# Nanobody variants against prefoldin subunit beta

The binder covers a helical surface of prefoldin subunit beta from Thermofilaceae, where a patch of leucines lies among charged and polar side chains.

Target sequence: MSVDQQTIAKYQQTLEELRAVTLSIQQYRGRLLEIERTLKALEQSQGGFVYRSMGNILIQTPREEVMKELNSEKELLQLRLEEFTKREKLLRERLASLEKQLRSALPTSSGAG

Starting nanobody, the first lead: ELQLVESGGGLVQAGGSLTVSCAASGRTISDLVVGWSRQAPGKERELVAGIASGGRTKYADSVKGRFTISRDNAKNTLYLQMNSLKPEDTAMYYCAALADIGPVGGSLKQRLYWGQGTQVTVSG

Co-folded model of the target and the binder:
């Protein structure tokens, strides 16, 4: 396999990974916004209990326990989002480096081409 | 189904050290975000340490420099090394894991798992 073919393969692999990471980031941000919105609503609630959907049934759950669970999920999800954001930055830097290598390996187009 | 079982809690004197463990089964923890939360009587549960799949860690300000989270992927076990323990570290310590439940119909969902807890008591 030529050096150019190896570099092209690495570029494609990196691009595929970046697309997957970017999709995950969008989904984690969406869940985080949902958690924040739900916590805000629970803070404004005066009831001691809420109902959670468990398939085809509703289970009465203490409001404080749901809030504790959501806050814990929020903190772990923020850590996951920070990890993926750092990985996204690394992948973008890697793509830029590979693109530069590919451009320097290509013949220049000059004259009446 | 992911199961989490804590162990290693106990009574320790202030200034002492203790390591608590969380054995996971049913699923590997290597691709999960895992952590330790604690809850003292009359207080809110707080995340004291977390570790992401890539190794990035996060600590509560109250434990920075004293606690170290780590994991052993071969043993599927999460650890919390606690040094320079203080009476205010007295709490039930819970292992937590945030797992992605694969895309069902294109939506990525997260599920939070808890262990039963292990008691850490620090006497002055």
């Amino acid at each position: 396999m030529s050096v150019d073919q190896q570099t092209i393969a690495k570029y494609q692999q990196t691009l595929e990974e970046l697309r997957a990471v970017t999709l995950s980031i969008q989904q984690y941000r969406g869940r985080l916004l949902e958690i924040e919105r739900t916590l805000k609503a629970l803070e404004q609630s005066q009831g001691g209990f809420v109902y959670r959907s468990m398939g085809n049934i509703l289970i009465q759950t203490p409001r404080e326990e749901v809030m504790k669970e959501l806050n814990s999920e929020k903190e772990l999800l923020q850590l996951r989002l920070e990890e993926f954001t750092k990985r996204e930055k690394l992948l973008r830097e890697r793509l830029a480096s590979l693109e530069k290598q590919l451009r320097s390996a290509l013949p220049t187009s000059s004259g009446a081409g | 189904e992911l199961q989490l079982v804590e162990s290693g809690g106990g009574l320790v004197q202030a200034g002492g050290s203790l390591t608590v463990s969380c054995a996971a089964s049913g699923r590997t923890i290597s691709d999960l975000v895992v952590g330790w939360s604690r809850q003292a009587p009359g207080k809110e549960r707080e995340l004291v340490a977390g570790i992401a799949s890539g190794g990035r860690t996060k600590y509560a300000d109250s434990v920075k420099g004293r606690f170290t989270i780590s994991r052993d992927n071969a043993k599927n076990t999460l650890y919390l090394q606690m040094n320079s323990l203080k009476p205010e570290d007295t709490a039930m310590y819970y292992c937590a894991a945030l797992a992605d439940i694969g895309p069902v119909g294109g939506s990525l969902k997260q599920r939070l798992y808890w262990g039963q807890g292990t008691q850490v008591t620090v006497s002055g």

All structures and effects come from computational prediction, not measurement. Numbering is sequential along each chain, without an antibody scheme. Residues belong to the binder unless marked as the target's, and each variant is built on and compared with the current lead.

## 1. L108I

L108 in CDR3 rests against target Q27. What does its isomer isoleucine do?

Prediction: The variant scores level with the current lead. I108 keeps the contact, suggesting that either shape fits.

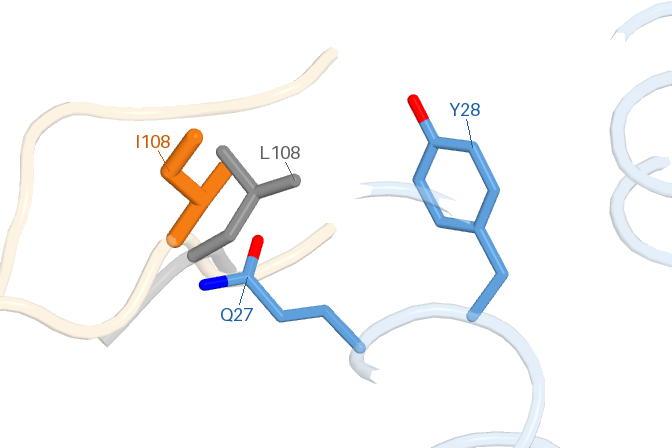
L108I beside target Q27 and Y28, with the old side chain gray, the new one orange and target residues blue. Dashes in these pictures mark polar contacts in a single prediction; the description keeps to bonds found in a majority of the models.

## 2. S53Y, R56L, K58R

In CDR2, S53 hydrogen-bonds to target R80 and E83. R56 and K58 touch target L79, and R56 forms a salt bridge with target E82. What follows from editing all three?

Prediction: Computed affinity hardly moves. Y53 keeps only a backbone bond to target E83. L56 lies against target L79, E82 and E83, while R58 takes over the salt bridge, possibly compensating.

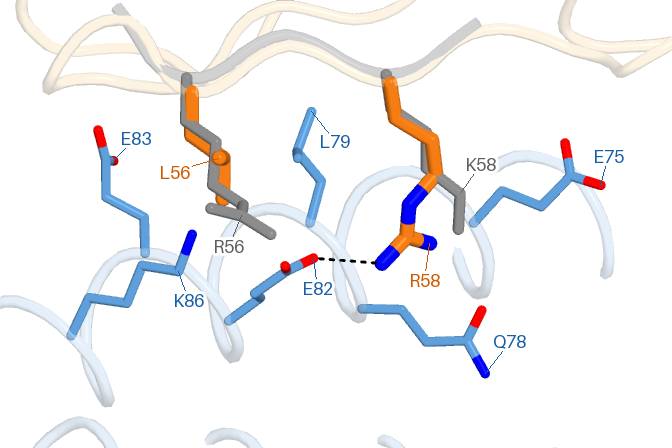
R56L and K58R near target L79, E82, E83 and K86.

## 3. P103K

P103 in CDR3 has no consistent target contact. Does a flexible, positive lysine matter here?

Prediction: The computed effect is neutral. K103 also finds no lasting partner.

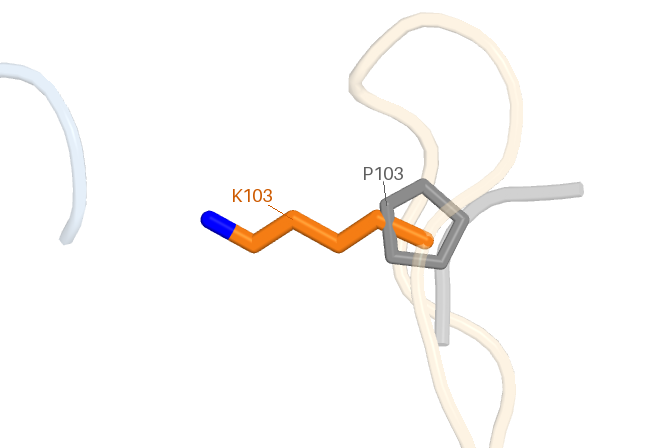
P103K, with no target residue close enough to draw.

## 4. S53I, L98F, L112F

S53 bonds to target R80 and E83. In CDR3, L98 meets target E73, L76 and L77, and L112 meets target E69, S72 and E73. How do larger hydrophobic residues fare?

Prediction: The variant scores far below the current lead. It cannot be placed reliably, so contacts offer no explanation.

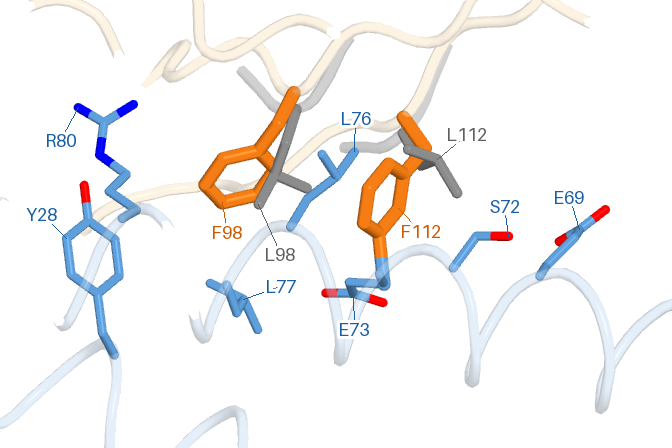
L98F and L112F near target S72, E73, L76 and L77.

## 5. A96W

A96, at the start of CDR3, grazes target L76. What happens with tryptophan?

Prediction: Modelled affinity falls sharply, and no dependable pose emerges. The large ring may lack room.

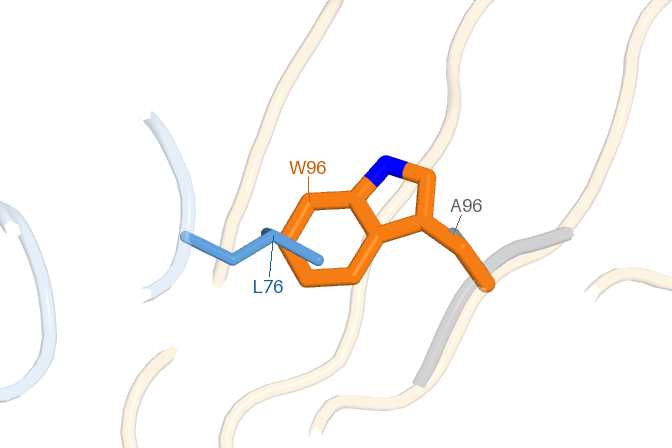
A96W near target L76, with the variant laid onto the earlier design's pose.

## 6. G54L, G55T, Q110Y

In CDR2, the G54 backbone bonds to target E83, while G55 has no regular partner. Q110 in CDR3 touches target Y28. What do larger residues bring?

Prediction: Expected affinity is about unchanged. Y110 adds packing against target E73 and L77 and a hydrogen bond to that glutamate. L54 loses the backbone bond, and some packing on target L76 and L79 disappears, so gains and losses may cancel.

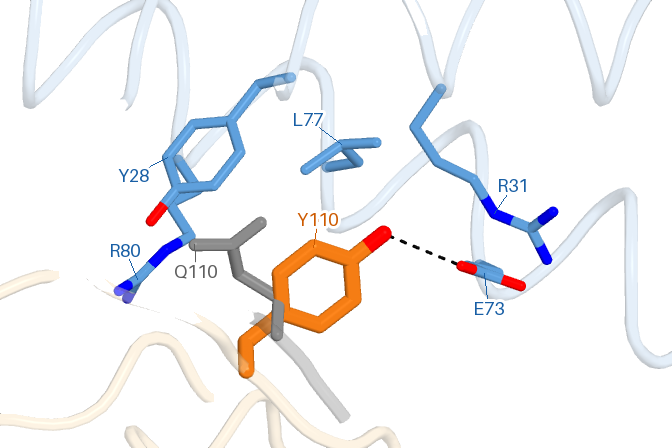
Q110Y near target Y28, E73 and L77, with the old binder laid onto the new pose.

## 7. V34L

V34 in CDR1 only brushes target L76. Does one more carbon make a difference?

Prediction: The edit is computed to be favorable, and this variant becomes the current lead. L34 makes equally little contact, so the cause may lie in the nanobody's internal packing.

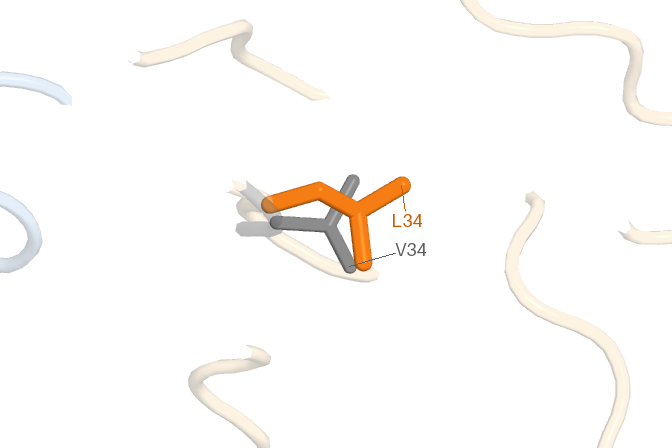
V34L, with no target residue within drawing range.

## 8. P103K, L108I

P103 lacks a stable partner, and L108 touches target Q27. How do these edits behave together, with L34 present?

Prediction: Modelled affinity rises, and both edits are carried forward. I108 reaches target Y28 as well as Q27, which K103 skims. Each was neutral alone in the starting design, so the gain may depend on their pairing or on L34.

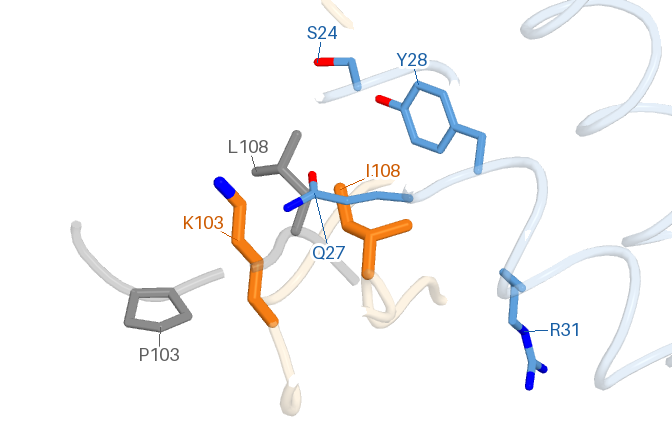
L108I and P103K with target S24, Q27, Y28 and R31.

## 9. T57R

T57 in CDR2 scarcely reaches target L79. What does a long, charged arginine change?

Prediction: The variant roughly ties with the current lead. R57 remains peripheral, apparently finding no partner for its charge.

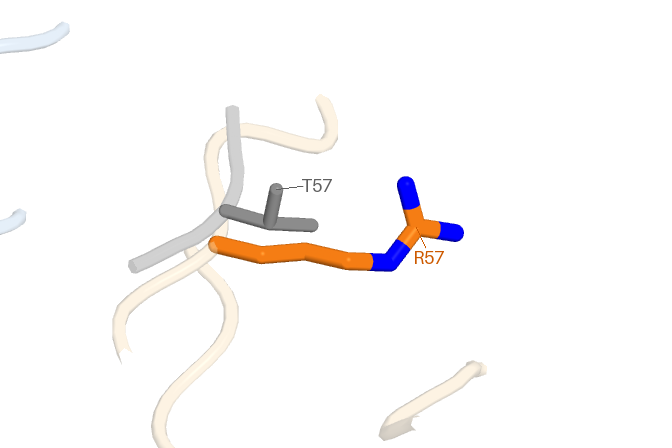
T57R, with no target residue near enough to show.

## 10. I51N

I51 in CDR2 makes glancing contact with target L79. Does polarity matter here?

Prediction: No clear effect is computed. N51 makes the same faint contact, suggesting a minor role at the interface.

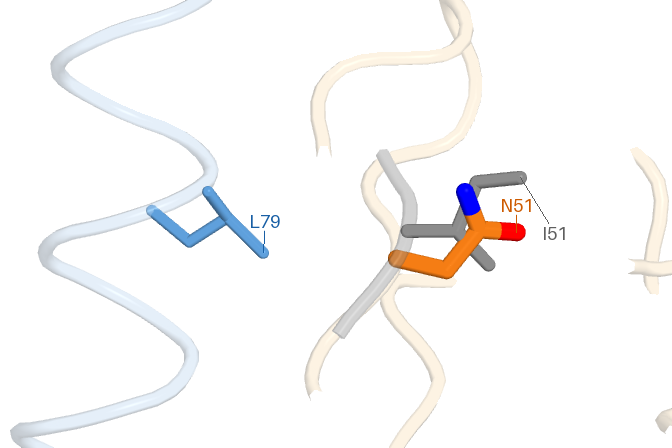
I51N near target L79.

## 11. R56E, L98T

R56 pairs with target E82 and lies near target K86. L98 contacts target E73, L76, L77 and R80. What do charge reversal and a smaller side chain do?

Prediction: The edits are expected to reduce affinity greatly. E56 pairs with target K86 but sits near negative target E82, and T98 retains only target L76. Repulsion, lost packing or both could be responsible.

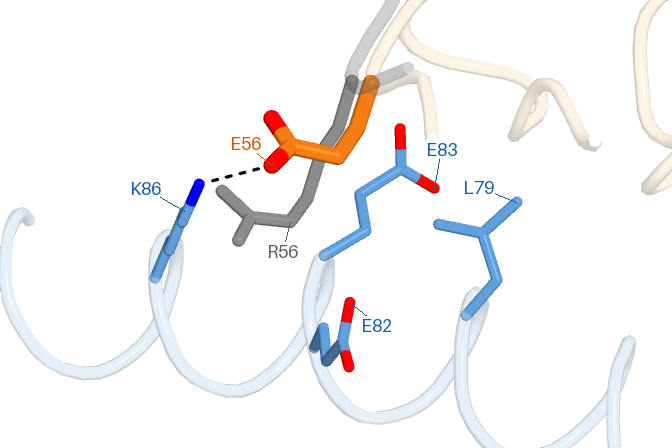
R56E near target L79, E82, E83 and K86.

## 12. D31E, G54H, L112I

D31 in CDR1 makes a backbone hydrogen bond with target R80, as G54 does with target E83. L112 touches target S72 and E73. How does this combination fare?

Prediction: The computed effect is strongly negative. H54 and I112 add contacts, but E31 loses its bond. The S53 backbone bond to target E83, D100 packing on target Y28 and a W114 bond to target E69 also vanish, suggesting a shifted fit.

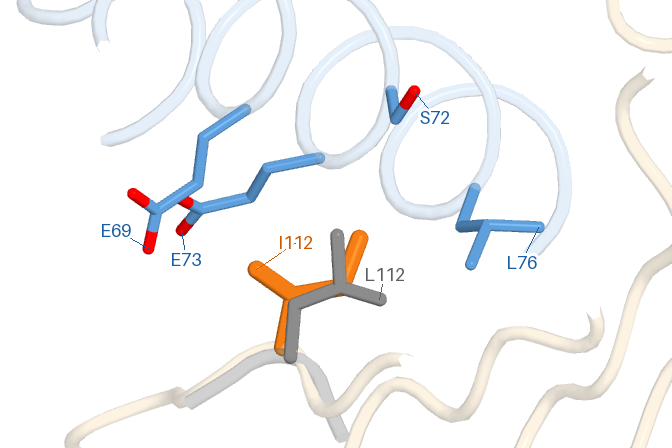
L112I near target E69, S72, E73 and L76.

## 13. S53H, R56E, L112H

S53 bonds to target E83, R56 pairs with target E82, and L112 rests on target S72 and E73. What comes of two histidines and a glutamate?

Prediction: Expected affinity falls steeply. H112 bonds to target S72 and E56 switches to target K86, but H53 hardly reaches target E83. Lost bonds to the target's glutamates may contribute, though no edit is isolated.

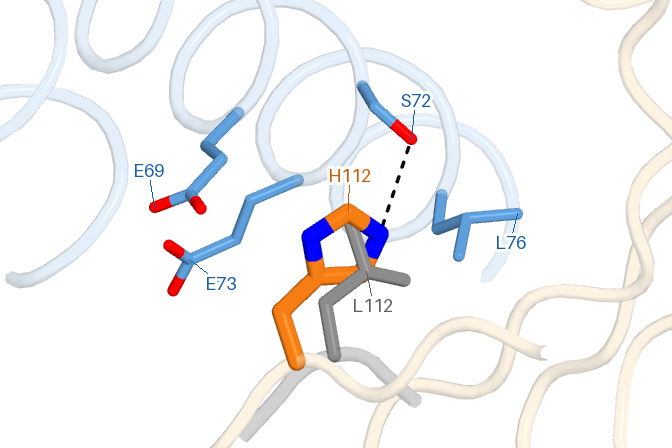
L112H near target E69, S72, E73 and L76.

## 14. S53I

S53 makes side-chain and backbone hydrogen bonds with target E83. What does isoleucine do alone?

Prediction: The edit is computed to be highly unfavorable, leaving the pose uncertain. It could suffice to explain variant 4. Since variant 2 tolerates tyrosine without a side-chain bond, branching beside the backbone may be the problem.

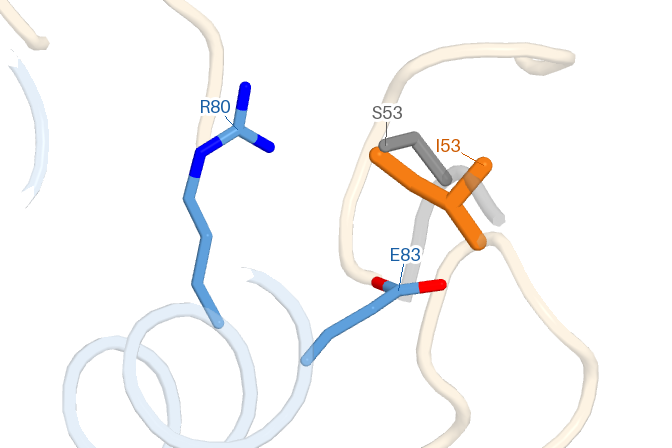
S53I near target R80 and E83.

## 15. L32S, G35I, Q110Y

In CDR1, L32 grazes target R80 and G35 grazes target L76. Q110 lies against target Y28. What results from changing all three?

Prediction: The variant scores above the current lead and replaces it. S32 has no steady partner, I35 packs against target L76, and Y110 touches target Y28 and L77 while bonding to target E73. Fuller coverage of the leucines may outweigh contacts lost elsewhere. No single edit can be credited, and Q110Y also appears in neutral variant 6.

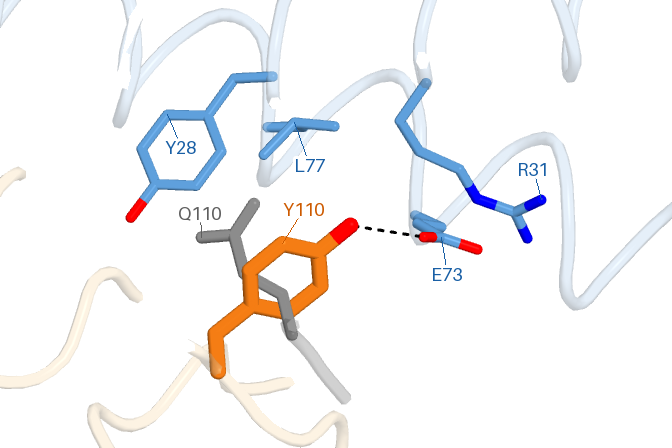
Q110Y near target Y28, E73 and L77, with the old binder superposed on the new pose.

## 16. R56S, Y110F

R56 now lies against like-charged target K86, while Y110 touches target Y28 and L77 and bonds to target E73. What if the arginine shrinks to serine and the ring loses its hydroxyl?

Prediction: Computed affinity falls a long way, with no trustworthy pose. Losing the hydroxyl's bond or the long side chain at 56 could matter, but the two cannot be separated.

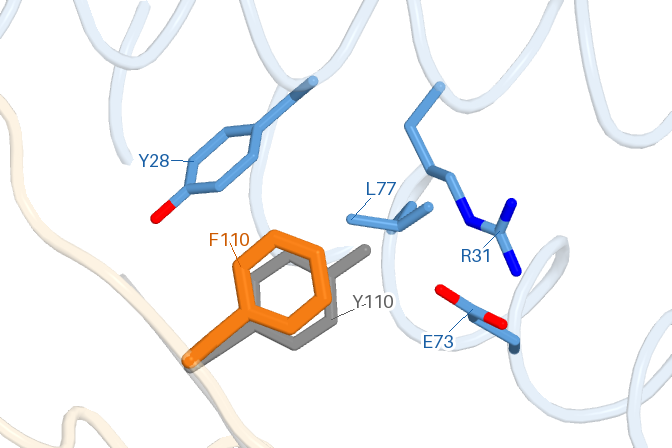
Y110F near target Y28, R31, E73 and L77.

## What this target wants from a binder

The best design is variant 15, which carries L32S, V34L, G35I, P103K, L108I and Q110Y. It scores far above the start and has a confidently predicted interface.

Final sequence: ELQLVESGGGLVQAGGSLTVSCAASGRTISDSVLIWSRQAPGKERELVAGIASGGRTKYADSVKGRFTISRDNAKNTLYLQMNSLKPEDTAMYYCAALADIGKVGGSIKYRLYWGQGTQVTVSG

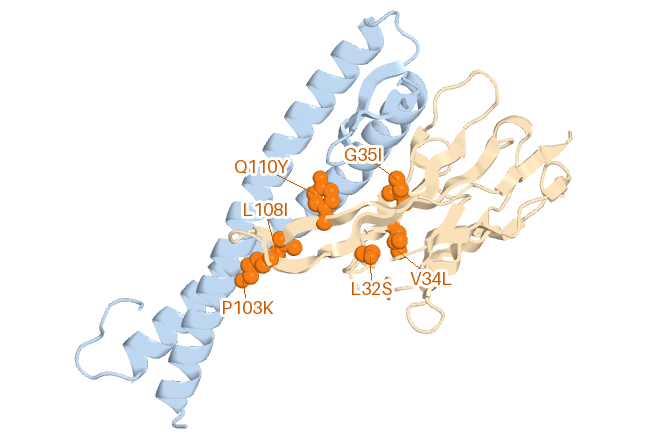
The final complex, with the target pale blue, the binder pale orange and side chains that differ from the start as orange spheres.

The predictions favor aliphatic side chains over target L76, L77 and L79, supplied by V33, I35 and L98. Polar partners surround this patch: a small S53 and the G54 backbone bond to target E83, acidic D100 pairs with target R80, and Y110 combines aromatic packing with a bond to target E73. They also favor L34, despite its minimal contact, and K103 together with I108, in a CDR3 stretch that finally lies along target A20 to Y28.

The predictions argue most directly against isoleucine at 53 and tryptophan at 96. Combinations that replace L98 or L112, make position 56 acidic, or pair R56S with Y110F also score far lower, although individual blame is uncertain.